Q: The target is the nodulation protein NolR from Hyphomicrobiales: MNFRMEHTMQPLPPEKHEDAEIAAGFLSAMANPKRLLILDSLVKEEMAVGALAHKVGLSQSALSQHLSKLRAQNLVSTRRDAQTIYYSSSSDAVLKILGALSDIYGDDTDAVEEKPLVRKSA

The starting minibinder is: SLEDYMKKLKKAAKKGNKKKFAKIADEAFNYIQKNADKLDEEDADLAWEIFMYIDGFFMYKAENGWDDDDQ

The predicted pose of the binder on its target:
Amino acid sequence: MNFRMEHTMQPLPPEKHEDAEIAAGFLSAMANPKRLLILDSLVKEEMAVGALAHKVGLSQSALSQHLSKLRAQNLVSTRRDAQTIYYSSSSDAVLKILGALSDIYGDDTDAVEEKPLVRKSA
Amino acid sequence: SLEDYMKKLKKAAKKGNKKKFAKIADEAFNYIQKNADKLDEEDADLAWEIFMYIDGFFMYKAENGWDDDDQ
Repeated sequence: MNFRMEHTMQPLPPEKHEDAEIAAGFLSAMANPKRLLILDSLVKEEMAVGALAHKVGLSQSALSQHLSKLRAQNLVSTRRDAQTIYYSSSSDAVLKILGALSDIYGDDTDAVEEKPLVRKSA
Repeated sequence: SLEDYMKKLKKAAKKGNKKKFAKIADEAFNYIQKNADKLDEEDADLAWEIFMYIDGFFMYKAENGWDDDDQ
């Protein structure tokens, strides 16, 4: 029986381990109730920091802490307009994961969630 | 004033007082939001600098990137 190290020739290749590390970092950044709500809002529309804080029920400093964690993983982007800071998310991975979570925990009467053109910020 | 908020933020950050830093950050955010239509370009630049300072402080803490002086 040759089950020794050669039989472990079924180990996953290095690129599978690298993919898992990237995915784990991504999921870890999303693994928080507030950050899920923040991302759900930001994939639907660009929002000023103040409006986003109000929407998710956080102080702006608490929101900034969450946004900094998301920005470190490149899940959100910022845009300056004078003294106003806008956040948005164009991450396809975030959209896919939020969609999967909606399918799992949301109502399943409509699997396709529309991304309405919403121009509201004030 | 915005200059006063920046000074207070820097002081709290130097002392490592996260709770006080967050409180001052909230006050600065509220001030900027309430006075948004009254800020000239120089004030808008300072408001942005304040935002970047706050974001940098929290990003640094999130990344665990500062060396403890105990080390």

A: All structures and changes in binding described here are computed predictions, unconfirmed by measurement.

Q: In the first round, is W48Y predicted to favour or disfavour binding?

A: It favours predicted binding and is kept. In the binder's third helix, Tyr48 rests on the target's strand residues Arg80 and Ile85, as tryptophan did. The binder's Asp69 also gains a hydrogen bond to the target's Asn32 and a salt bridge to its Lys69. The smaller ring may fit more easily, though its own contacts don't show why.

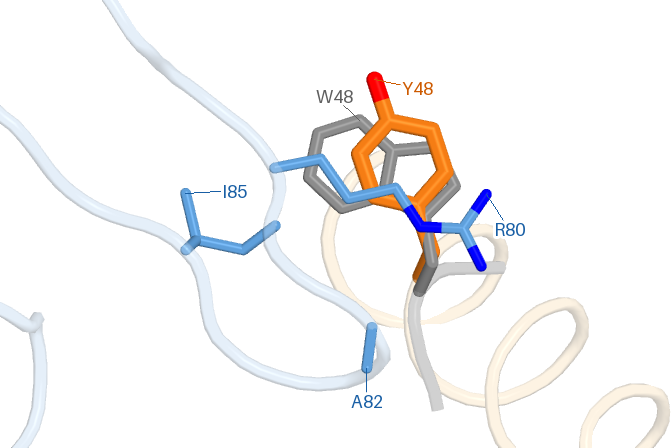
W48Y beside the target's Arg80, Ala82 and Ile85, with the old side chain gray, the new one orange and target residues blue. The close-ups each come from a single predicted structure, whose polar contacts are dashed; the text counts only contacts that most of the models share.

Q: Does F29Y+Y48F improve modelled complementarity at the interface?

A: No, predicted binding worsens greatly, so both are dropped. Tyr29, in the binder's second helix, still lies against the target's Gln60 and adds a hydrogen bond to its Ser64. Phe48 keeps tyrosine's contacts, but the binder's Ala44 and Asp69 lose some of theirs. Either the added or the removed hydroxyl could be responsible.

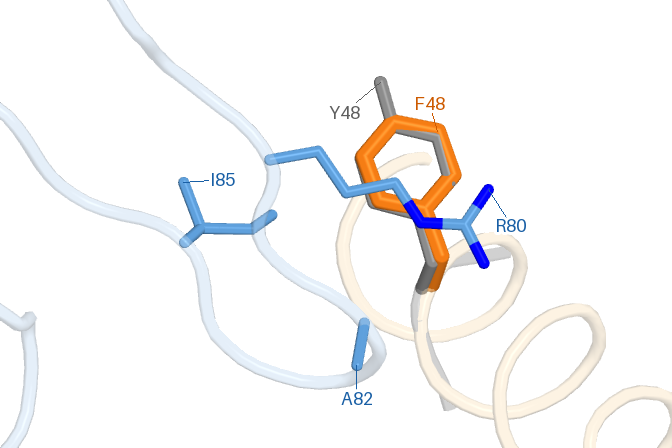
Y48F with the target's Arg80, Ala82 and Ile85.

Q: If the binder carried F58L, would its predicted binding get stronger?

A: No, it is predicted to weaken sharply, so Phe58 stays. Leucine at this third-helix position still touches the target's Ser64 and Gln65, and its backbone bonds to Ser68, while the binder's Asp55 loses its hydrogen bonds to that serine. A broad ring probably covers this stretch of target helix better.

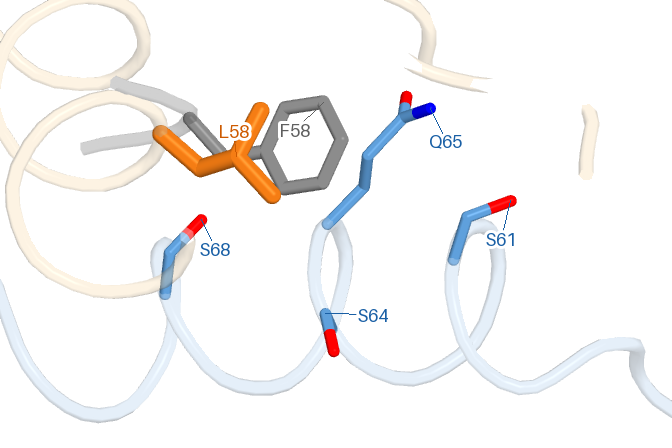
F58L with the target's Ser61, Ser64, Gln65 and Ser68.

Q: How does M59F affect the computed favourability of binding?

A: It goes down in the prediction, and the mutation is discarded. Like methionine, Phe59 in the third helix sits against the target's Arg71 and Ala72, but the binder's Ala44 and Asp69 lose contacts. The rigid ring may shift the binder slightly.

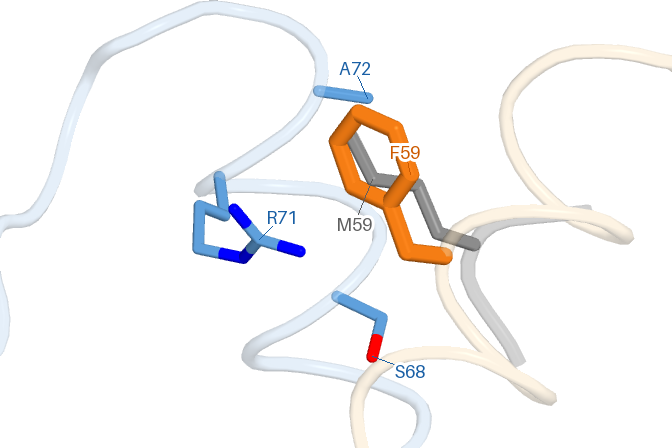
M59F with the target's Ser68, Arg71 and Ala72.

Q: True or false: D69A would boost predicted affinity.

A: False; predicted affinity stays about level, and Asp69 remains. Alanine in the binder's tail gives up the hydrogen bond to the target's Asn32 and the salt bridges to its Arg35 and Lys69. These links apparently contribute little, so they are a doubtful explanation for earlier outcomes.

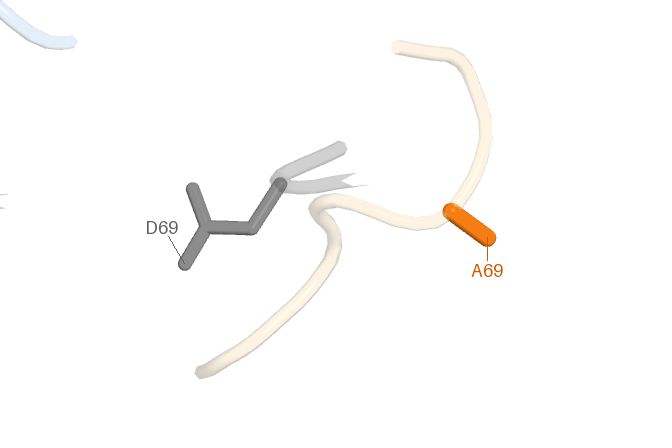
D69A, with the old binder laid onto the new pose and no target residue near enough to draw.

Q: Is F51N+M59D expected to favour or disfavour binding?

A: It favours predicted binding and joins the best design so far. In the binder's third helix, Asn51 keeps phenylalanine's contact with the target's Ile85, while Asp59 trades packing on Arg71 and Ala72 for a salt bridge to Arg71. The binder's Asp55 switches its hydrogen bonding from the target's Ser68 to Ser64. Charge pairing is a plausible benefit, but neither mutation is isolated.

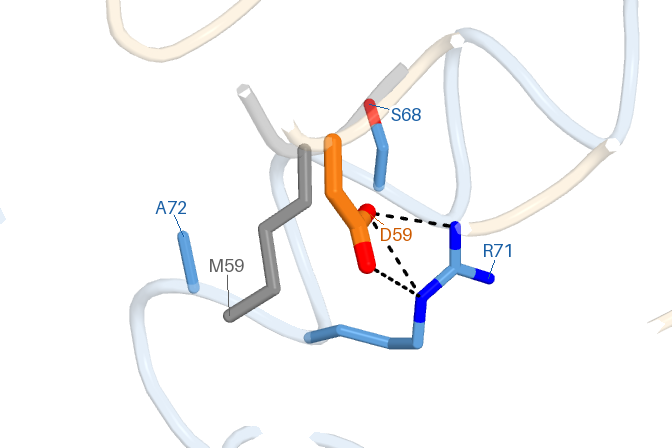
M59D with the target's Ser68, Arg71 and Ala72.

Q: Does A47G+D55A make the modelled surfaces more complementary?

A: No, predicted binding worsens, and the pair is set aside. Both lie in the binder's third helix. Gly47 only grazes the target's Gln83, where alanine packed. Ala55 keeps a backbone hydrogen bond to the target's Arg71 but loses the salt bridge and packing there, plus the bond to Ser64. Losing the acid looks costlier, though this round cannot separate them.

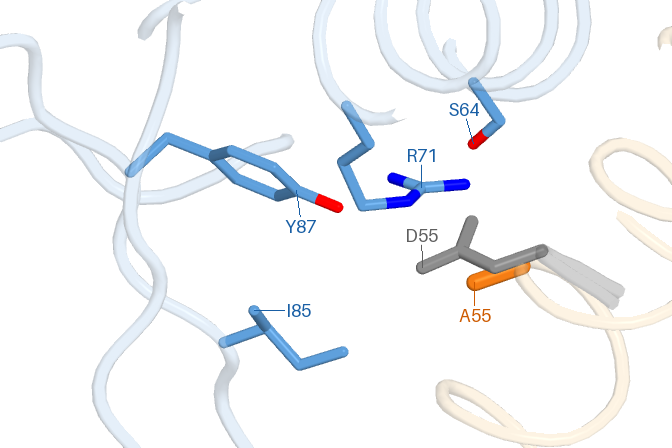
D55A with the target's Ser64, Arg71, Ile85 and Tyr87.

Q: Would D26A+L39Q strengthen binding in the model?

A: No, predicted binding is far weaker, and both are rejected. Asp26, in the binder's second helix, hydrogen-bonded to the target's Ser59 and Ser61 and the backbone of Gln60 and Ser61. Leu39, in a binder loop, rested on the target's Gln83. Alanine cannot supply those side-chain bonds, but the variant's placement is too uncertain to read new contacts or assign blame.

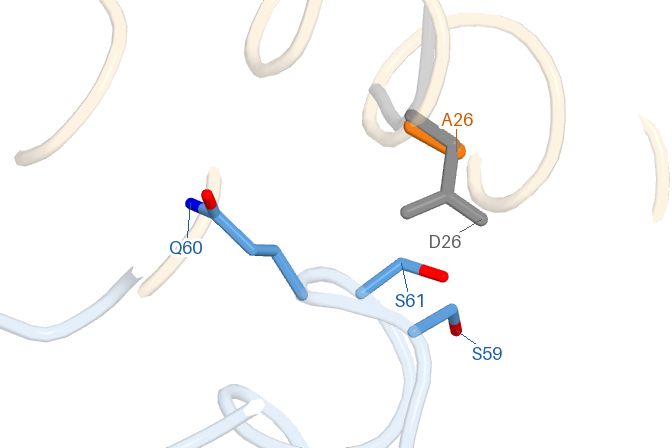
D26A, laid onto the earlier design's pose, with the target's Ser59, Gln60 and Ser61.

Q: What does D55A alone do to the computed favourability of binding?

A: It falls steeply in the prediction, so Asp55 stays. Again only the backbone bond to the target's Arg71 survives at this position. The carboxylate seems important because it both pairs with that positive charge and accepts a hydrogen bond from the target's Ser64.

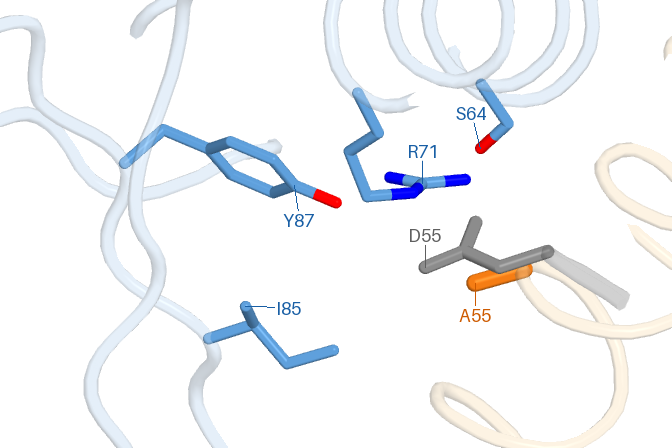
D55A with the target's Ser64, Arg71, Ile85 and Tyr87.

Q: True or false: D26N+D68W would raise modelled affinity.

A: False; predicted affinity drops a long way, and neither is kept. The binder's Asn26 holds on to the target's Ser61 but loses Ser59 and the Gln60 backbone. In the tail, Trp68 just brushes the target's Gln65, whereas aspartate brushed Lys69. An amide may be a poor substitute for a carboxylate among so many hydrogen-bond donors, although tryptophan could also contribute.

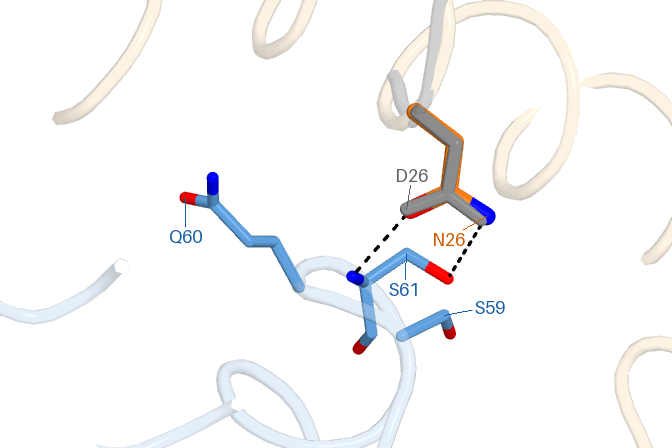
D26N with the target's Ser59, Gln60 and Ser61.

Q: Do the predictions have F29M+A44K favouring or disfavouring binding?

A: It strongly disfavours predicted binding and is dropped. The binder's Met29 reaches the target's Ser61 as well as Gln60, but Asp26 loses its bond to the target's Ser59. In the third helix, Lys44 gives up alanine's packing against the target's Ala82 and hardly reaches Gln83. A long, positive side chain may be ill suited to this loop near the target's Arg80, but the two effects are entangled.

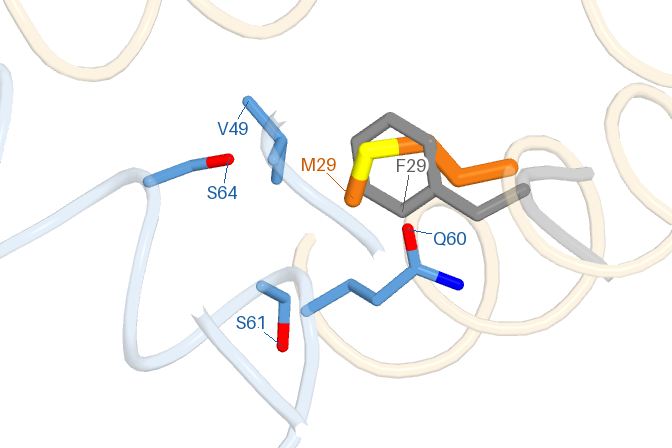
F29M with the target's Val49, Gln60, Ser61 and Ser64.

Q: Does Q33D+D68P improve the predicted fit?

A: Yes, predicted binding improves, and both are carried forward. In the second helix, Gln33 only skimmed the target's Gln60, and Asp33 has no lasting contact. In the tail, Pro68 packs against the target's Gln65 and Lys69, and neighbouring Asp69 gains a hydrogen bond to the target's Asn32. Proline may steady the tail, though the credit could be shared.

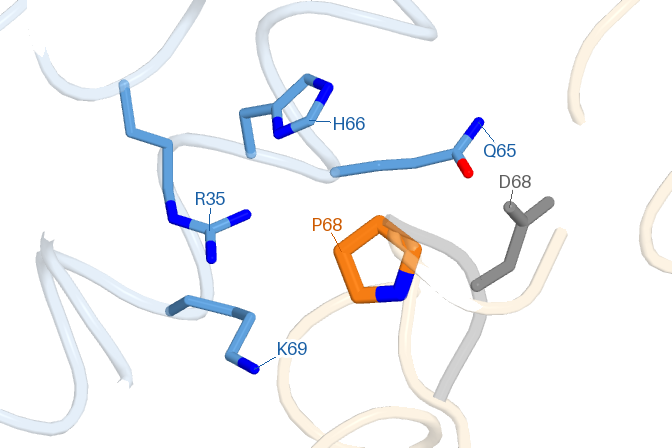
D68P with the target's Arg35, Gln65, His66 and Lys69.

Q: With D26S+F58Y, would computed binding get stronger?

A: No, it is predicted to weaken greatly, so both are discarded. The binder's Ser26 loses aspartate's whole hydrogen-bond network and scarcely meets the target's Ser61. Tyr58 bonds to that serine and keeps the packing on Ser64 and Gln65. Every replacement of Asp26 so far has accompanied a large predicted loss, though always with a second mutation.

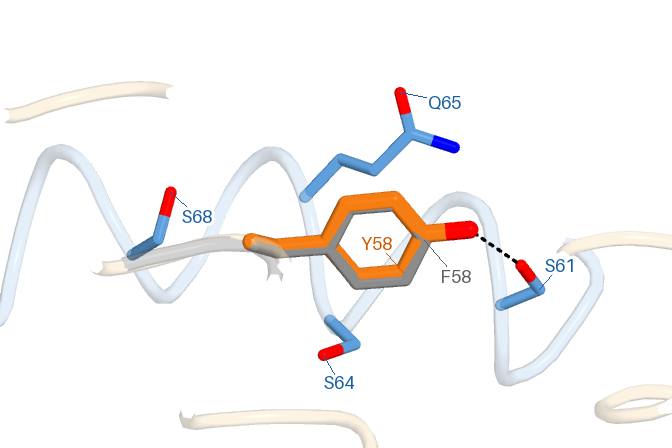
F58Y with the target's Ser61, Ser64, Gln65 and Ser68.

Q: How is the modelled favourability of binding affected by D45E?

A: It is essentially unaffected in the prediction, and Asp45 stays. Glutamate in the third helix preserves the salt bridge to the target's Arg80, while the binder's Ala44 slips off Ala82. The flexible arginine can apparently accommodate either length of acid.

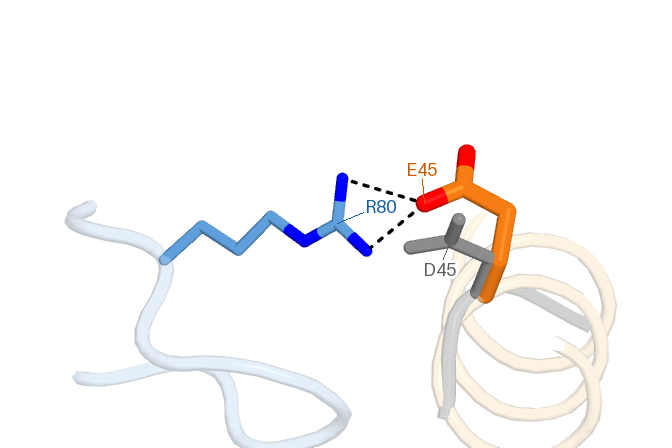
D45E with the target's Arg80.

Q: True or false: A47G alone would boost predicted affinity.

A: False; predicted affinity barely moves, so Ala47 remains. Glycine largely withdraws from the target's Gln83, while the binder's Ile32, Tyr48 and Asn51 pick up contacts with it, perhaps compensating. This fits D55A being the costly half of the earlier pair.

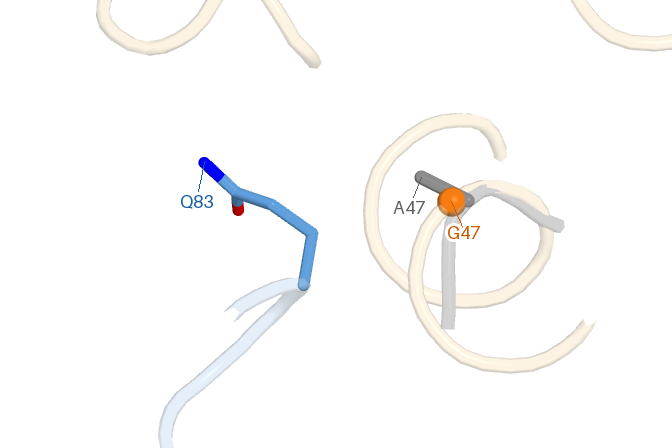
A47G with the target's Gln83.

Q: Is N30S+A62L predicted to help or hinder binding?

A: It helps predicted binding and becomes part of the best design so far. Position 30, in the binder's second helix, makes no persistent contact with either side chain. In the third helix, Ala62 hardly reached the target's Ser68, whereas Leu62 packs against Ser68 and Lys69. Filling that gap is the likelier explanation, though an indirect effect of Ser30 remains possible.

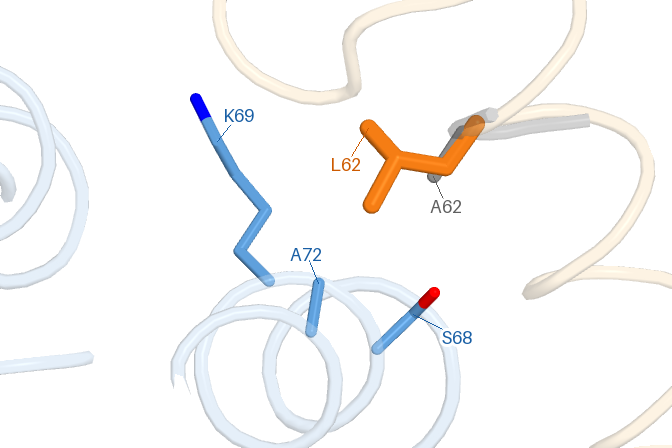
A62L with the target's Ser68, Lys69 and Ala72.

Q: Does M52V improve modelled complementarity?

A: No, predicted binding is about unchanged, and Met52 stays. The shorter valine in the third helix loses methionine's contact with the target's Ile85. That contact seems dispensable, perhaps because the binder's Tyr48 and Asn51 also cover the isoleucine.

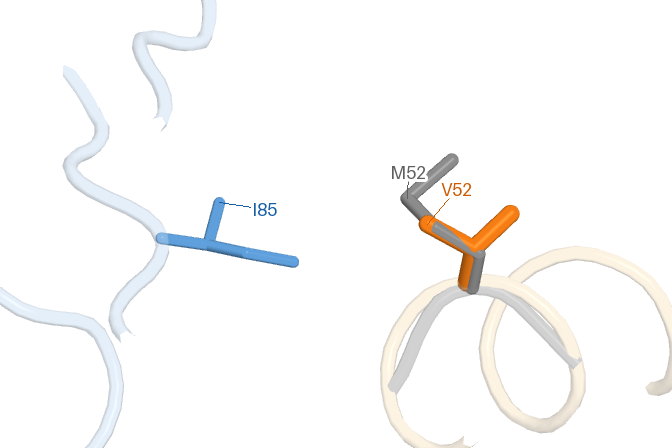
M52V with the target's Ile85.

Q: If the binder carried Y48N+D69L, would predicted binding strengthen?

A: No, it is predicted to weaken markedly, so neither is adopted. The binder's Asn48 touches the target's Arg80 but not Ile85, and Asp45 loses its salt bridge to Arg80. Leu69 exchanges the tail's polar links for packing on the target's Gln65 and His66. Since D69A was tolerated, losing the tyrosine ring is the stronger suspect, although leucine could be disruptive in its own way.

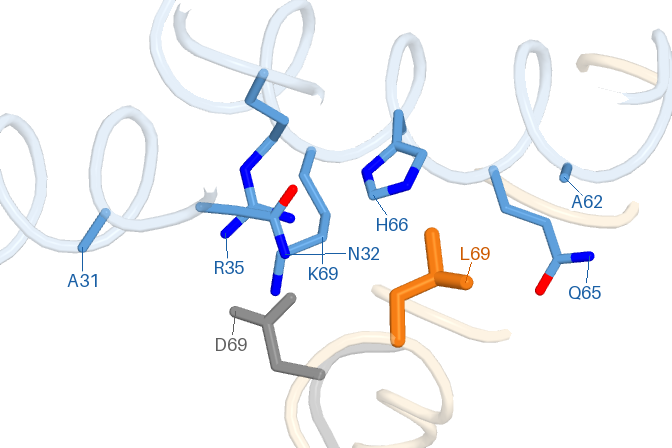
D69L with the target's Ala31, Asn32, Arg35, Ala62, Gln65, His66 and Lys69.

Q: How does F29M alone affect the computed favourability of binding?

A: It goes down in the prediction, so Phe29 stays. Methionine again touches the target's Gln60 and Ser61, and the binder's Asp26 again loses its bond to Ser59. The phenyl ring may hold this end of the interface in place better than a flexible chain.

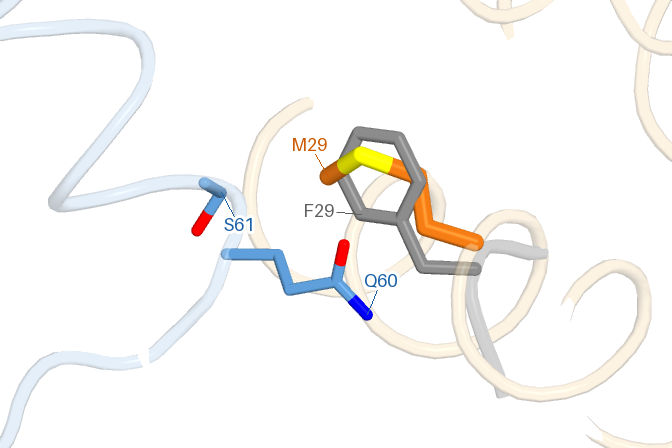
F29M with the target's Gln60 and Ser61.

Q: Which design comes out best overall?

A: The one carrying N30S+Q33D+W48Y+F51N+M59D+A62L+D68P, which has a confidently modelled interface and is predicted to bind far better than the start: SLEDYMKKLKKAAKKGNKKKFAKIADEAFSYIDKNADKLDEEDADLAYEINMYIDGFFDYKLENGWDPDDQ

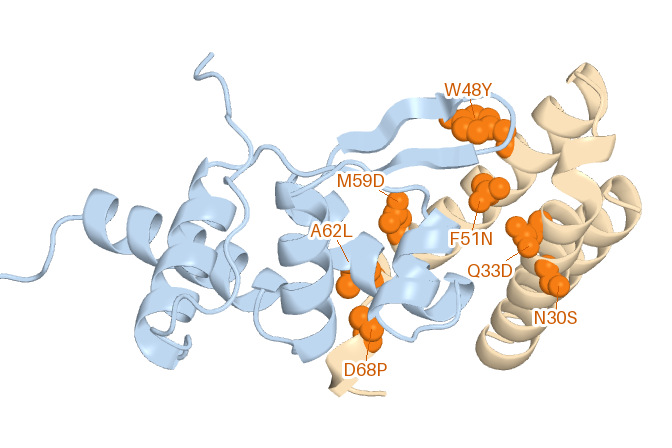
The whole final complex, with the target pale blue, the binder pale orange and side chains that differ from the start as orange spheres.

Q: What does this target want from a binder?

A: The predictions favour acids facing its arginines and hydrogen-bond donors, with well-fitted packing alongside. The binder's Asp55, pairing with the target's Arg71 and Ser64, has the clearest support. Asp26 at the target's Ser59 to Ser61 and Asp59 at Arg71 also look valuable, though they were only changed in pairs.

For packing, the predictions favour the binder's Phe29 on the target's Gln60, Phe58 on Ser64 and Gln65, and Tyr48 on Arg80 and Ile85. Leu62 and Pro68, both against the target's Lys69, arrived in favourable pairs. Binder position 45 accepts either acid, while 47, 52 and 69 tolerate smaller side chains.

They argue against removing the acids at binder positions 55 or 26, replacing the rings at 29 or 58 with aliphatic chains, and putting phenylalanine at 59.